# A nanobody on the strand face of an RCK C-terminal domain

The surface covered by this nanobody was a patch of β-strands and adjoining loops, where nonpolar side chains lay among charged ones. It belonged to an RCK C-terminal domain-containing protein from a Clostridiales bacterium. Nothing here was measured: every structure and every effect on binding was a prediction.

Target sequence: MKNNKKAEEESESSGKIIIEVPVCADSQIDNKMLKDIKLPENCLVVSIKRGNKEIIPRGNVLIKSGDILILLVNEKEEALMKERLLNMTGKPII

Starting nanobody: QVQLQESGGGLVQAGGSLRLSCAASGSSIGDKYAGWYRQAPGKQREFVAISDSSFGIAAGSVKGRFTISRDNAKNTVYLQMNSLEPEDTAVYYCNVWENYDLYWGQGTQVTVSA

Predicted starting complex, target first:
């Protein structure tokens, strides 16, 4: 079957996805306000899961270890974005 | 300041469809992110869908059933809800992101009966 047309259209208009990224202790963003962290371009936090709660991602929300960030990212850049986000949210490699 | 007013909620039987509208006034939604959240009784407000001028995506729990769209000329965002189930019963809130903050409407009730 011919998939080339579908792939082109996805890359133009439907090329974003939602991913989940956990925040680890001692990460660069632990205990920082959402508005103050330097998220990659074309990346938006749409929700924050904290235990049983879903936190609305206002700019003045403090990010805590144990949070799961629910992010909108560009599908074409998914692998790069996951790498950059995990560096910000994960433990440093010792 | 943007002001948001949701409409289109109501009572519908399981398997049915509704289209919610969110009319913005006071400022343009333009290229701003706009979305839909919902809150069932006794539960936290949860993410449903988000859009900008060129794309829209729904949360995994409603993927394939709900579609967000917008009409910038009418300064309006829509949520098309298909194959509704009783667990979709909630107050649905429209929002717009501006300067890393969220502006909300007052909500519209959607009730899905078995």
């Amino acid at each position: 079957m011919k998939n080339n047309k579908k792939a082109e259209e996805e890359s133009e208009s439907s090329g974003k996805i939602i991913i989940e990224v956990p925040v680890c202790a001692d990460s660069q963003i632990d205990n920082k306000m959402l508005k103050d962290i330097k998220l990659p371009e074309n990346c938006l936090v749409v929700s924050i899961k904290r235990g049983n709660k879903e936190i609305i991602p206002r700019g003045n929300v403090l990010i805590k270890s144990g949070d799961i960030l629910i992010l909108l990212v560009n599908e074409k850049e998914e692998a790069l974005m996951k790498e950059r986000l995990l560096n910000m949210t994960g433990k440093p490699i010792i | 300041q943007v002001q948001l007013q949701e409409s289109g909620g109501g009572l519908v039987q399981a398997g049915g469809s509704l289209r919610l509208s969110c009319a913005a006034s006071g400022s343009s939604i333009g290229d701003k992110y706009a979305g839909w959240y919902r809150q069932a009784p006794g539960k936290q407000r949860e993410f449903v869908a988000i859009s900008d001028s060129s794309f829209g995506i729904a949360a995994g729990s409603v993927k394939g059933r709900f579609t967000i769209s917008r009409d910038n000329a009418k300064n309006t965002v829509y949520l098309q809800m298909n194959s509704l189930e009783p667990e979709d019963t909630a107050v649905y809130y429209c929002n717009v992101w501006e300067n890393y903050d969220l502006y909300w409407g007052q909500g519209t009730q959607v009730t899905v009966s078995a």

Numbering ran sequentially along each chain, without an antibody scheme. Mutated positions always belonged to the binder, and each mutant was compared with the parent, the best design up to that point.

## The three CDRs on the strand face

Introduced together, valine in place of Tyr33, leucine in place of Ile50 and aspartate in place of Leu102 were a large setback for predicted binding. Tyr33 had hydrogen-bonded to target Lys16, while Ile50 had covered target Val46 and Leu72, and Leu102 target Ile56 and Arg58. The mutant had no reliable placement, and no single mutation could be blamed.

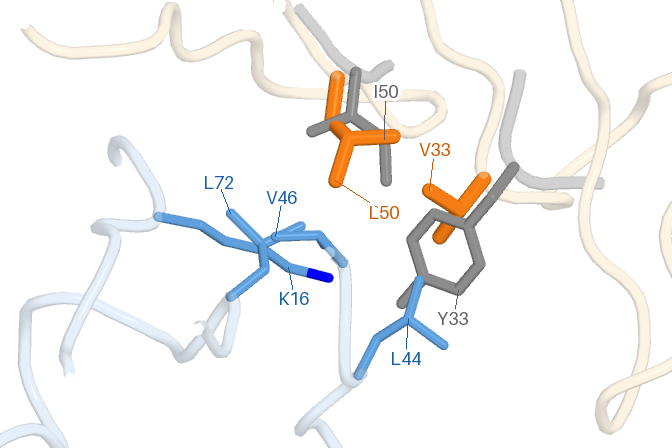
Leucine in place of Ile50 and valine in place of Tyr33 near target Lys16, Leu44, Val46 and Leu72, with old side chains gray, new ones orange and target residues blue. Dashes in these pictures mark polar contacts in a single prediction; the discussion ignores those that don't recur across predictions.

The mutant with threonine in place of Phe55 and isoleucine in place of Ala58 lost much of its predicted affinity. Phe55 had rested on target Lys16 and Leu72, and Ala58 had grazed target Ile18. No dependable complex emerged to show whether lost surface or added bulk mattered.

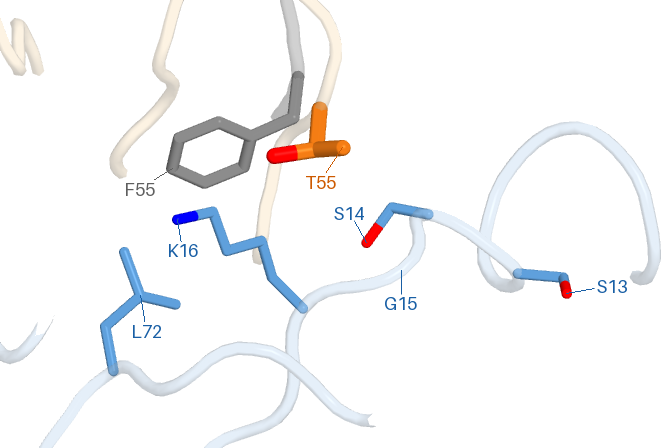
Threonine in place of Phe55, beside target Gly15, Lys16 and Leu72.

Carrying aspartate in place of Trp97 and phenylalanine in place of Leu102, the binder was predicted to bind worse than the parent. Trp97 had packed against target Leu44, which aspartate hardly reached, and a carboxylate probably suited that nonpolar spot poorly. Phe102 met target Pro57 instead of Ile56 and Arg58.

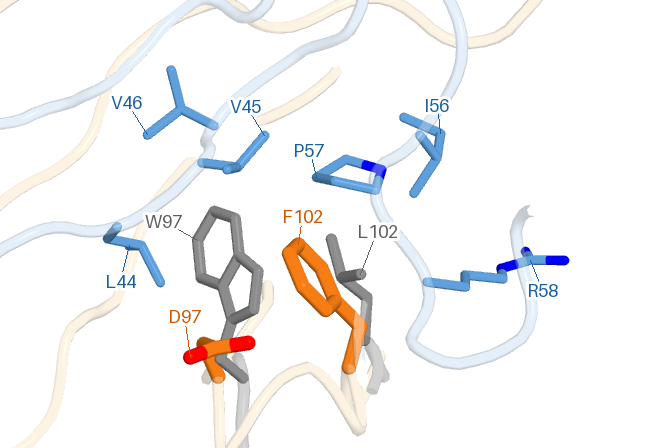
Phenylalanine in place of Leu102 and aspartate in place of Trp97, near target Leu44, Ile56, Pro57 and Arg58.

Leucine in place of Ala58, glycine in place of Tyr100 and phenylalanine in place of Leu102 dealt modelled binding a heavy blow. Tyr100 had leaned on target Lys35 and shared a backbone hydrogen bond with target Gly59. Glycine removed the ring and may have loosened CDR3, but the mutant's position was too uncertain to tell.

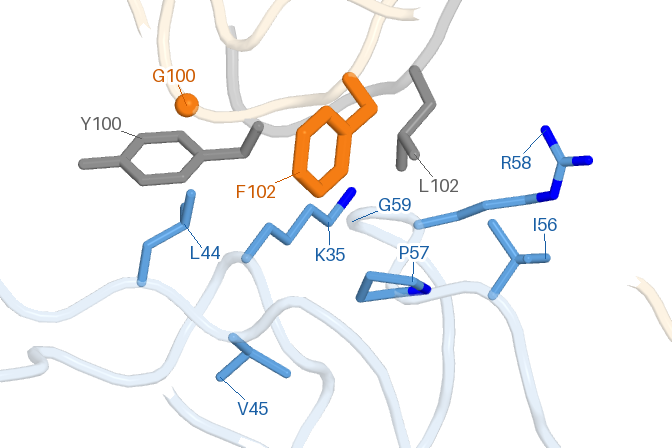
Phenylalanine in place of Leu102 and glycine in place of Tyr100, near target Lys35, Arg58 and Gly59.

The mutant with only valine in place of Tyr33 lost predicted affinity sharply and found no convincing pose. Valine lacked the hydroxyl that had bonded to target Lys16 and the ring that had covered target Leu44 and Leu72. This mutation alone could have accounted for the first mutant's result.

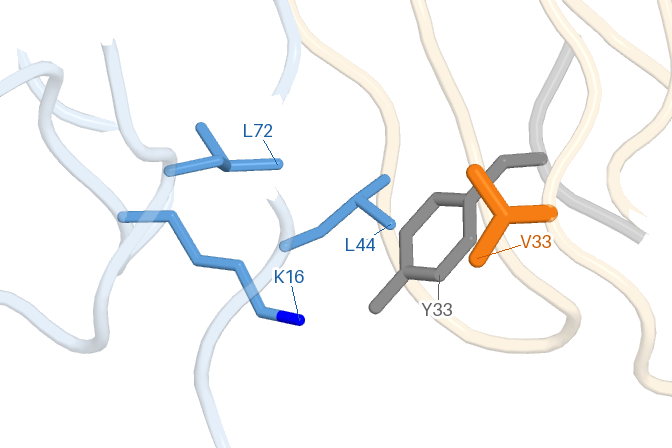
Valine in place of Tyr33, facing target Lys16, Leu44 and Leu72.

## CDR2 and the edge around target Lys16

With leucine in place of Phe55, the binder was predicted to bind better, and this mutant became the parent. Leucine gave up target Leu72 and lay against target Gly15 and Lys16. Binder Asp52, already salt-bridged to that lysine, now packed against it too, so the smaller side chain may have let CDR2 settle.

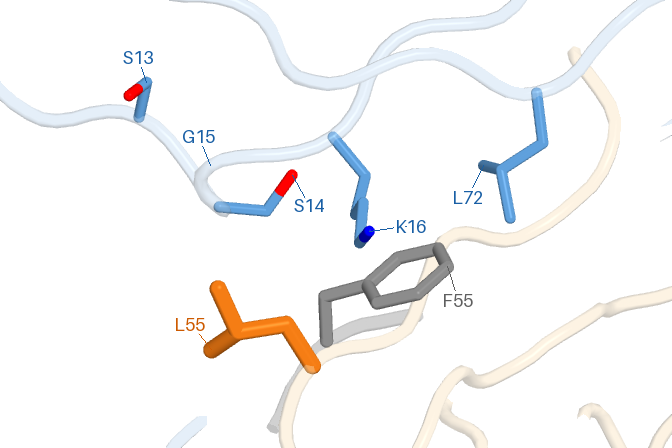
Leucine in place of Phe55, beside target Gly15, Lys16 and Leu72.

Threonine in place of Ser54, leucine in place of Gly56 and serine in place of Tyr100 set predicted binding far back. Neither Ser54 nor Gly56 had touched the target consistently, and the mutant could not be placed with confidence. Loop strain from replacing glycine and loss of the tyrosine ring were both plausible causes.

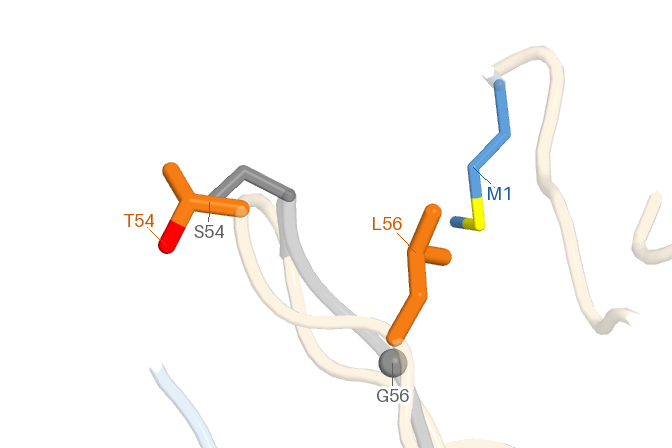
Leucine in place of Gly56 and threonine in place of Ser54, overlaid on the parent's pose, with target Met1.

The mutant with valine in place of Ile57 and glycine in place of Asn99 gained predicted affinity and became the parent. Ile57 had spanned target Lys16, Ile17 and Ile18, whereas valine kept only Ile18. Position 99 made no lasting contact either way, though neighbouring Tyr100 now packed against target Gly59. The contacts did not clearly explain the gain.

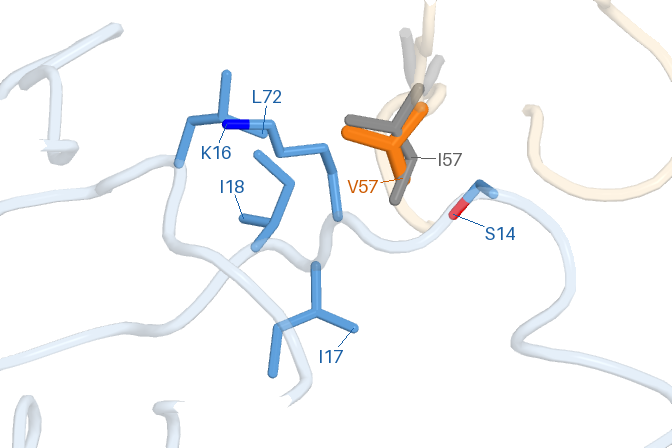
Valine in place of Ile57, beside target Lys16, Ile17 and Ile18.

## The patch around target Leu44 and its borders

Carrying leucine in place of Lys32, threonine in place of Ala34 and tyrosine in place of Trp97, the binder outdid the parent in the predictions, and all three mutations were carried forward. Positions 32 and 34 stayed off the target. Tyr97 kept tryptophan's contact with target Leu44, added Pro57 and hydrogen-bonded to the backbone of Val45. Binder Tyr100 left target Lys35 for Leu39 and Leu44 and bonded to the same backbone. Paired tyrosines offered an attractive explanation, though no mutation was isolated.

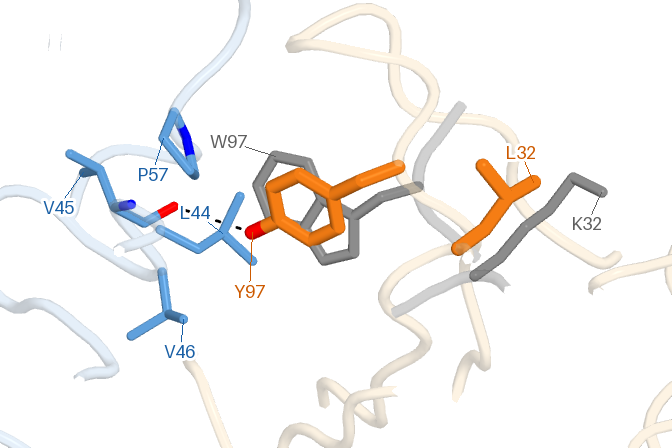
Tyrosine in place of Trp97 and leucine in place of Lys32, with target Leu44, Val45 and Pro57.

Tryptophan in place of Leu55 and methionine in place of Leu102 were a major setback for computed binding. Tryptophan reached target Leu72, and methionine extended from target Pro57 to Ile56 and Arg58. However, binder Asp52 lost its salt bridge to target Lys16, and binder Arg45 approached the like-charged target Arg58. These costs may have outweighed the extra packing.

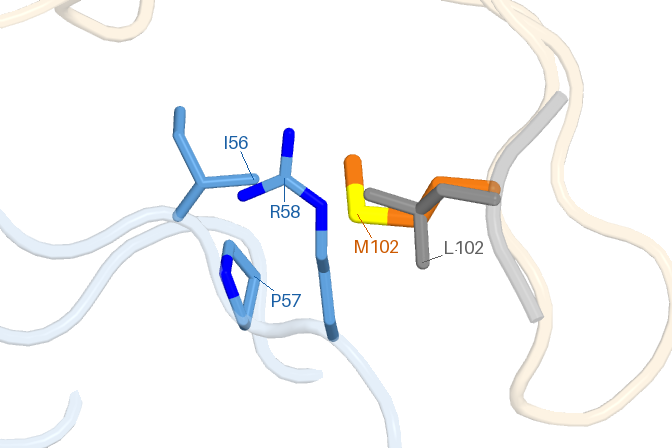
Methionine in place of Leu102, near target Ile56, Pro57 and Arg58.

The mutant with glutamate in place of Tyr33, glycine in place of Asp52 and phenylalanine in place of Tyr97 fell steeply in predicted affinity. Glu33 took over the salt bridge to target Lys16 from position 52 but lost tyrosine's contact with target Leu72. Phe97 had no hydroxyl for the backbone of target Val45, and binder Tyr100 lost its bond there too.

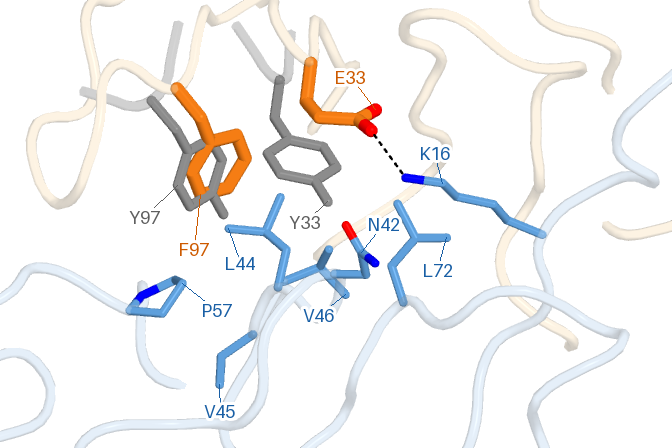
Phenylalanine in place of Tyr97 and glutamate in place of Tyr33, near target Lys16, Leu44, Val45 and Leu72.

With phenylalanine in place of Asp52, leucine in place of Tyr97 and threonine in place of Tyr100, the binder was expected to bind far worse than the parent. No trustworthy pose remained, perhaps because the charge paired with target Lys16 and both rings beside target Val45 disappeared at once.

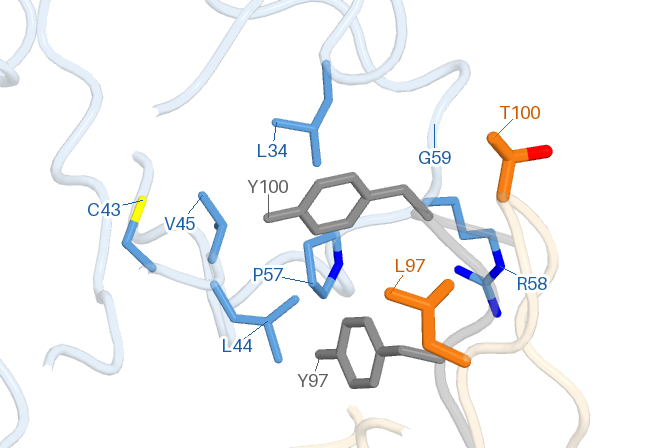
Threonine in place of Tyr100 and leucine in place of Tyr97, overlaid on the parent's pose near target Leu44, Val45 and Pro57.

Glycine in place of Asp52 and phenylalanine in place of Tyr97 were a setback for predicted binding. Phe97 still packed against target Leu44 and Pro57, but its hydrogen bond and the Asp52 salt bridge were gone. The drop was smaller than when Glu33 accompanied this pair, which suggested that a salt bridge from position 33 could not replace tyrosine.

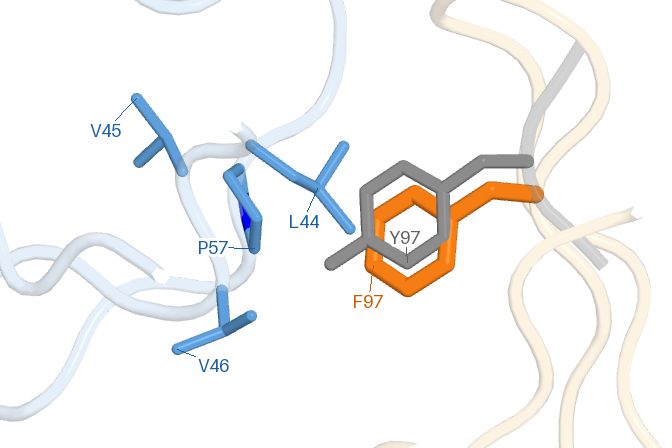
Phenylalanine in place of Tyr97, near target Leu44, Val45 and Pro57.

The mutant with tryptophan in place of Tyr33, leucine in place of Tyr100 and isoleucine in place of Leu102 lost a great deal of modelled affinity. The old residues had covered target Leu44, Leu72 and Pro57, among others. The mutant had no credible docking position, hinting that nonpolar character alone was insufficient.

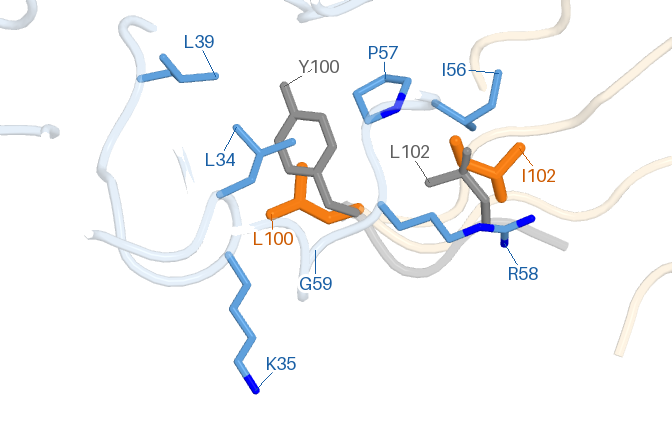
Leucine in place of Tyr100 and isoleucine in place of Leu102, near target Leu34, Leu39 and Pro57.

## The CDR2 and CDR3 flanks

Carrying aspartate in place of Leu55, the binder was predicted to bind worse than the parent. Like leucine, aspartate only brushed target Gly15 and Lys16, and it formed no salt bridge. Across the interface, binder Tyr100 lost target Leu39, Leu44 and its bond to Val45, a shift the local contacts did not explain.

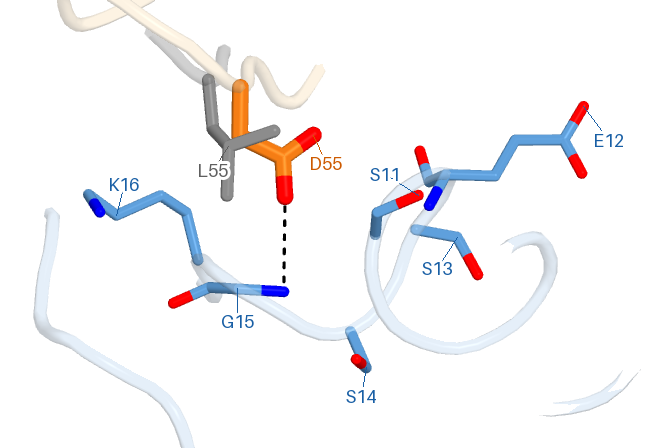
Aspartate in place of Leu55, beside target Ser11, Gly15 and Lys16.

Phenylalanine in place of Ile50, threonine in place of Leu55 and leucine in place of Tyr100 were a severe setback for predicted binding. Ile50 had fitted against target Leu44, Val46 and Leu72, where a ring might have been crowded. With the pose unresolved and Tyr100 also gone, the cause stayed open.

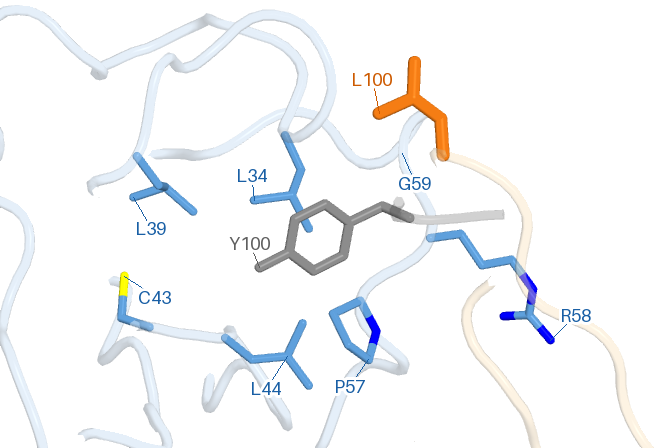
Leucine in place of Tyr100, overlaid on the parent's pose near target Leu34, Leu39 and Leu44.

The mutant with just valine in place of Tyr100 lost much of its computed affinity. Tyrosine had reached target Leu34, Leu39, Leu44, Val45 and Pro57, with hydrogen bonds to the backbone of Val45 and Gly59. Valine touched only target Leu34 and Lys35, and binder Tyr97 lost its own bond to Val45. The two tyrosines apparently supported each other.

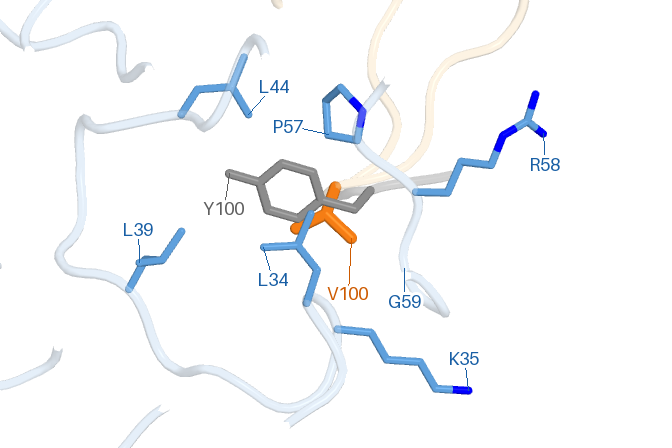
Valine in place of Tyr100, near target Leu34, Lys35, Leu39 and Leu44.

With isoleucine in place of Val57, the binder was predicted to bind like the parent, which was retained. Isoleucine added target Ile17 to valine's contacts with Lys16 and Ile18, without evident benefit. The earlier gain may therefore have owed more to Gly99, although the background had since changed.

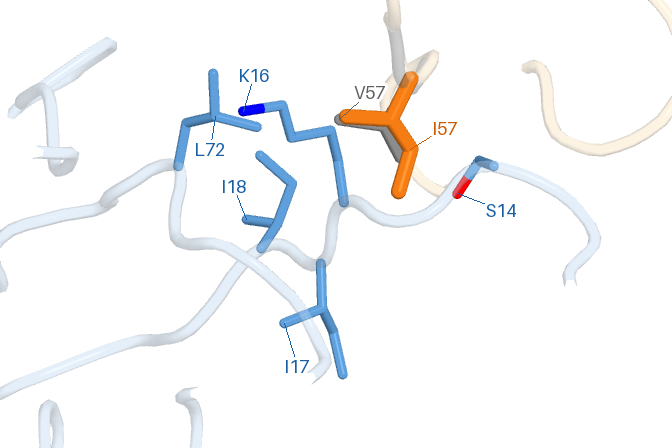
Isoleucine in place of Val57, beside target Lys16, Ile17 and Ile18.

## The whole interface

The best design carried Leu32, Thr34, Leu55, Val57, Tyr97 and Gly99. It was predicted to bind far better than the starting nanobody, through a confidently modelled interface.

Final nanobody: QVQLQESGGGLVQAGGSLRLSCAASGSSIGDLYTGWYRQAPGKQREFVAISDSSLGVAAGSVKGRFTISRDNAKNTVYLQMNSLEPEDTAVYYCNVYEGYDLYWGQGTQVTVSA

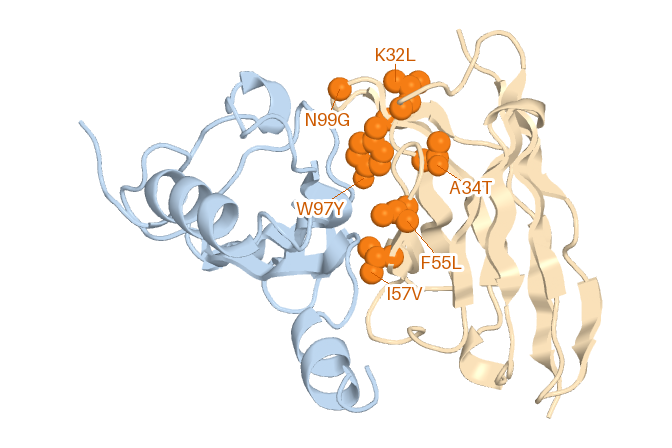
The final complex, with the target pale blue, the binder pale orange and the side chains that differ from the start as orange spheres.

The predictions favored tyrosines at binder positions 33, 97 and 100, with rings around target Leu44 and, from the latter two, hydrogen bonds to the backbone of target Val45. Single mutations supported Tyr33 and Tyr100, whereas the case for Tyr97 rested on combined ones. The same caution applied to Asp52, paired with target Lys16, and to Ile50 on the nonpolar strands. Framework Tyr37, Phe47 and Trp104 contacted the strip from target Val46 to Ile56 but were never varied.

At the edge, the predictions favored leucine over phenylalanine or aspartate at position 55, and accepted valine or isoleucine at 57. They argued against shrinking the tyrosines, placing carboxylates against target Leu44, or gaining packing at the expense of the salt bridge to target Lys16.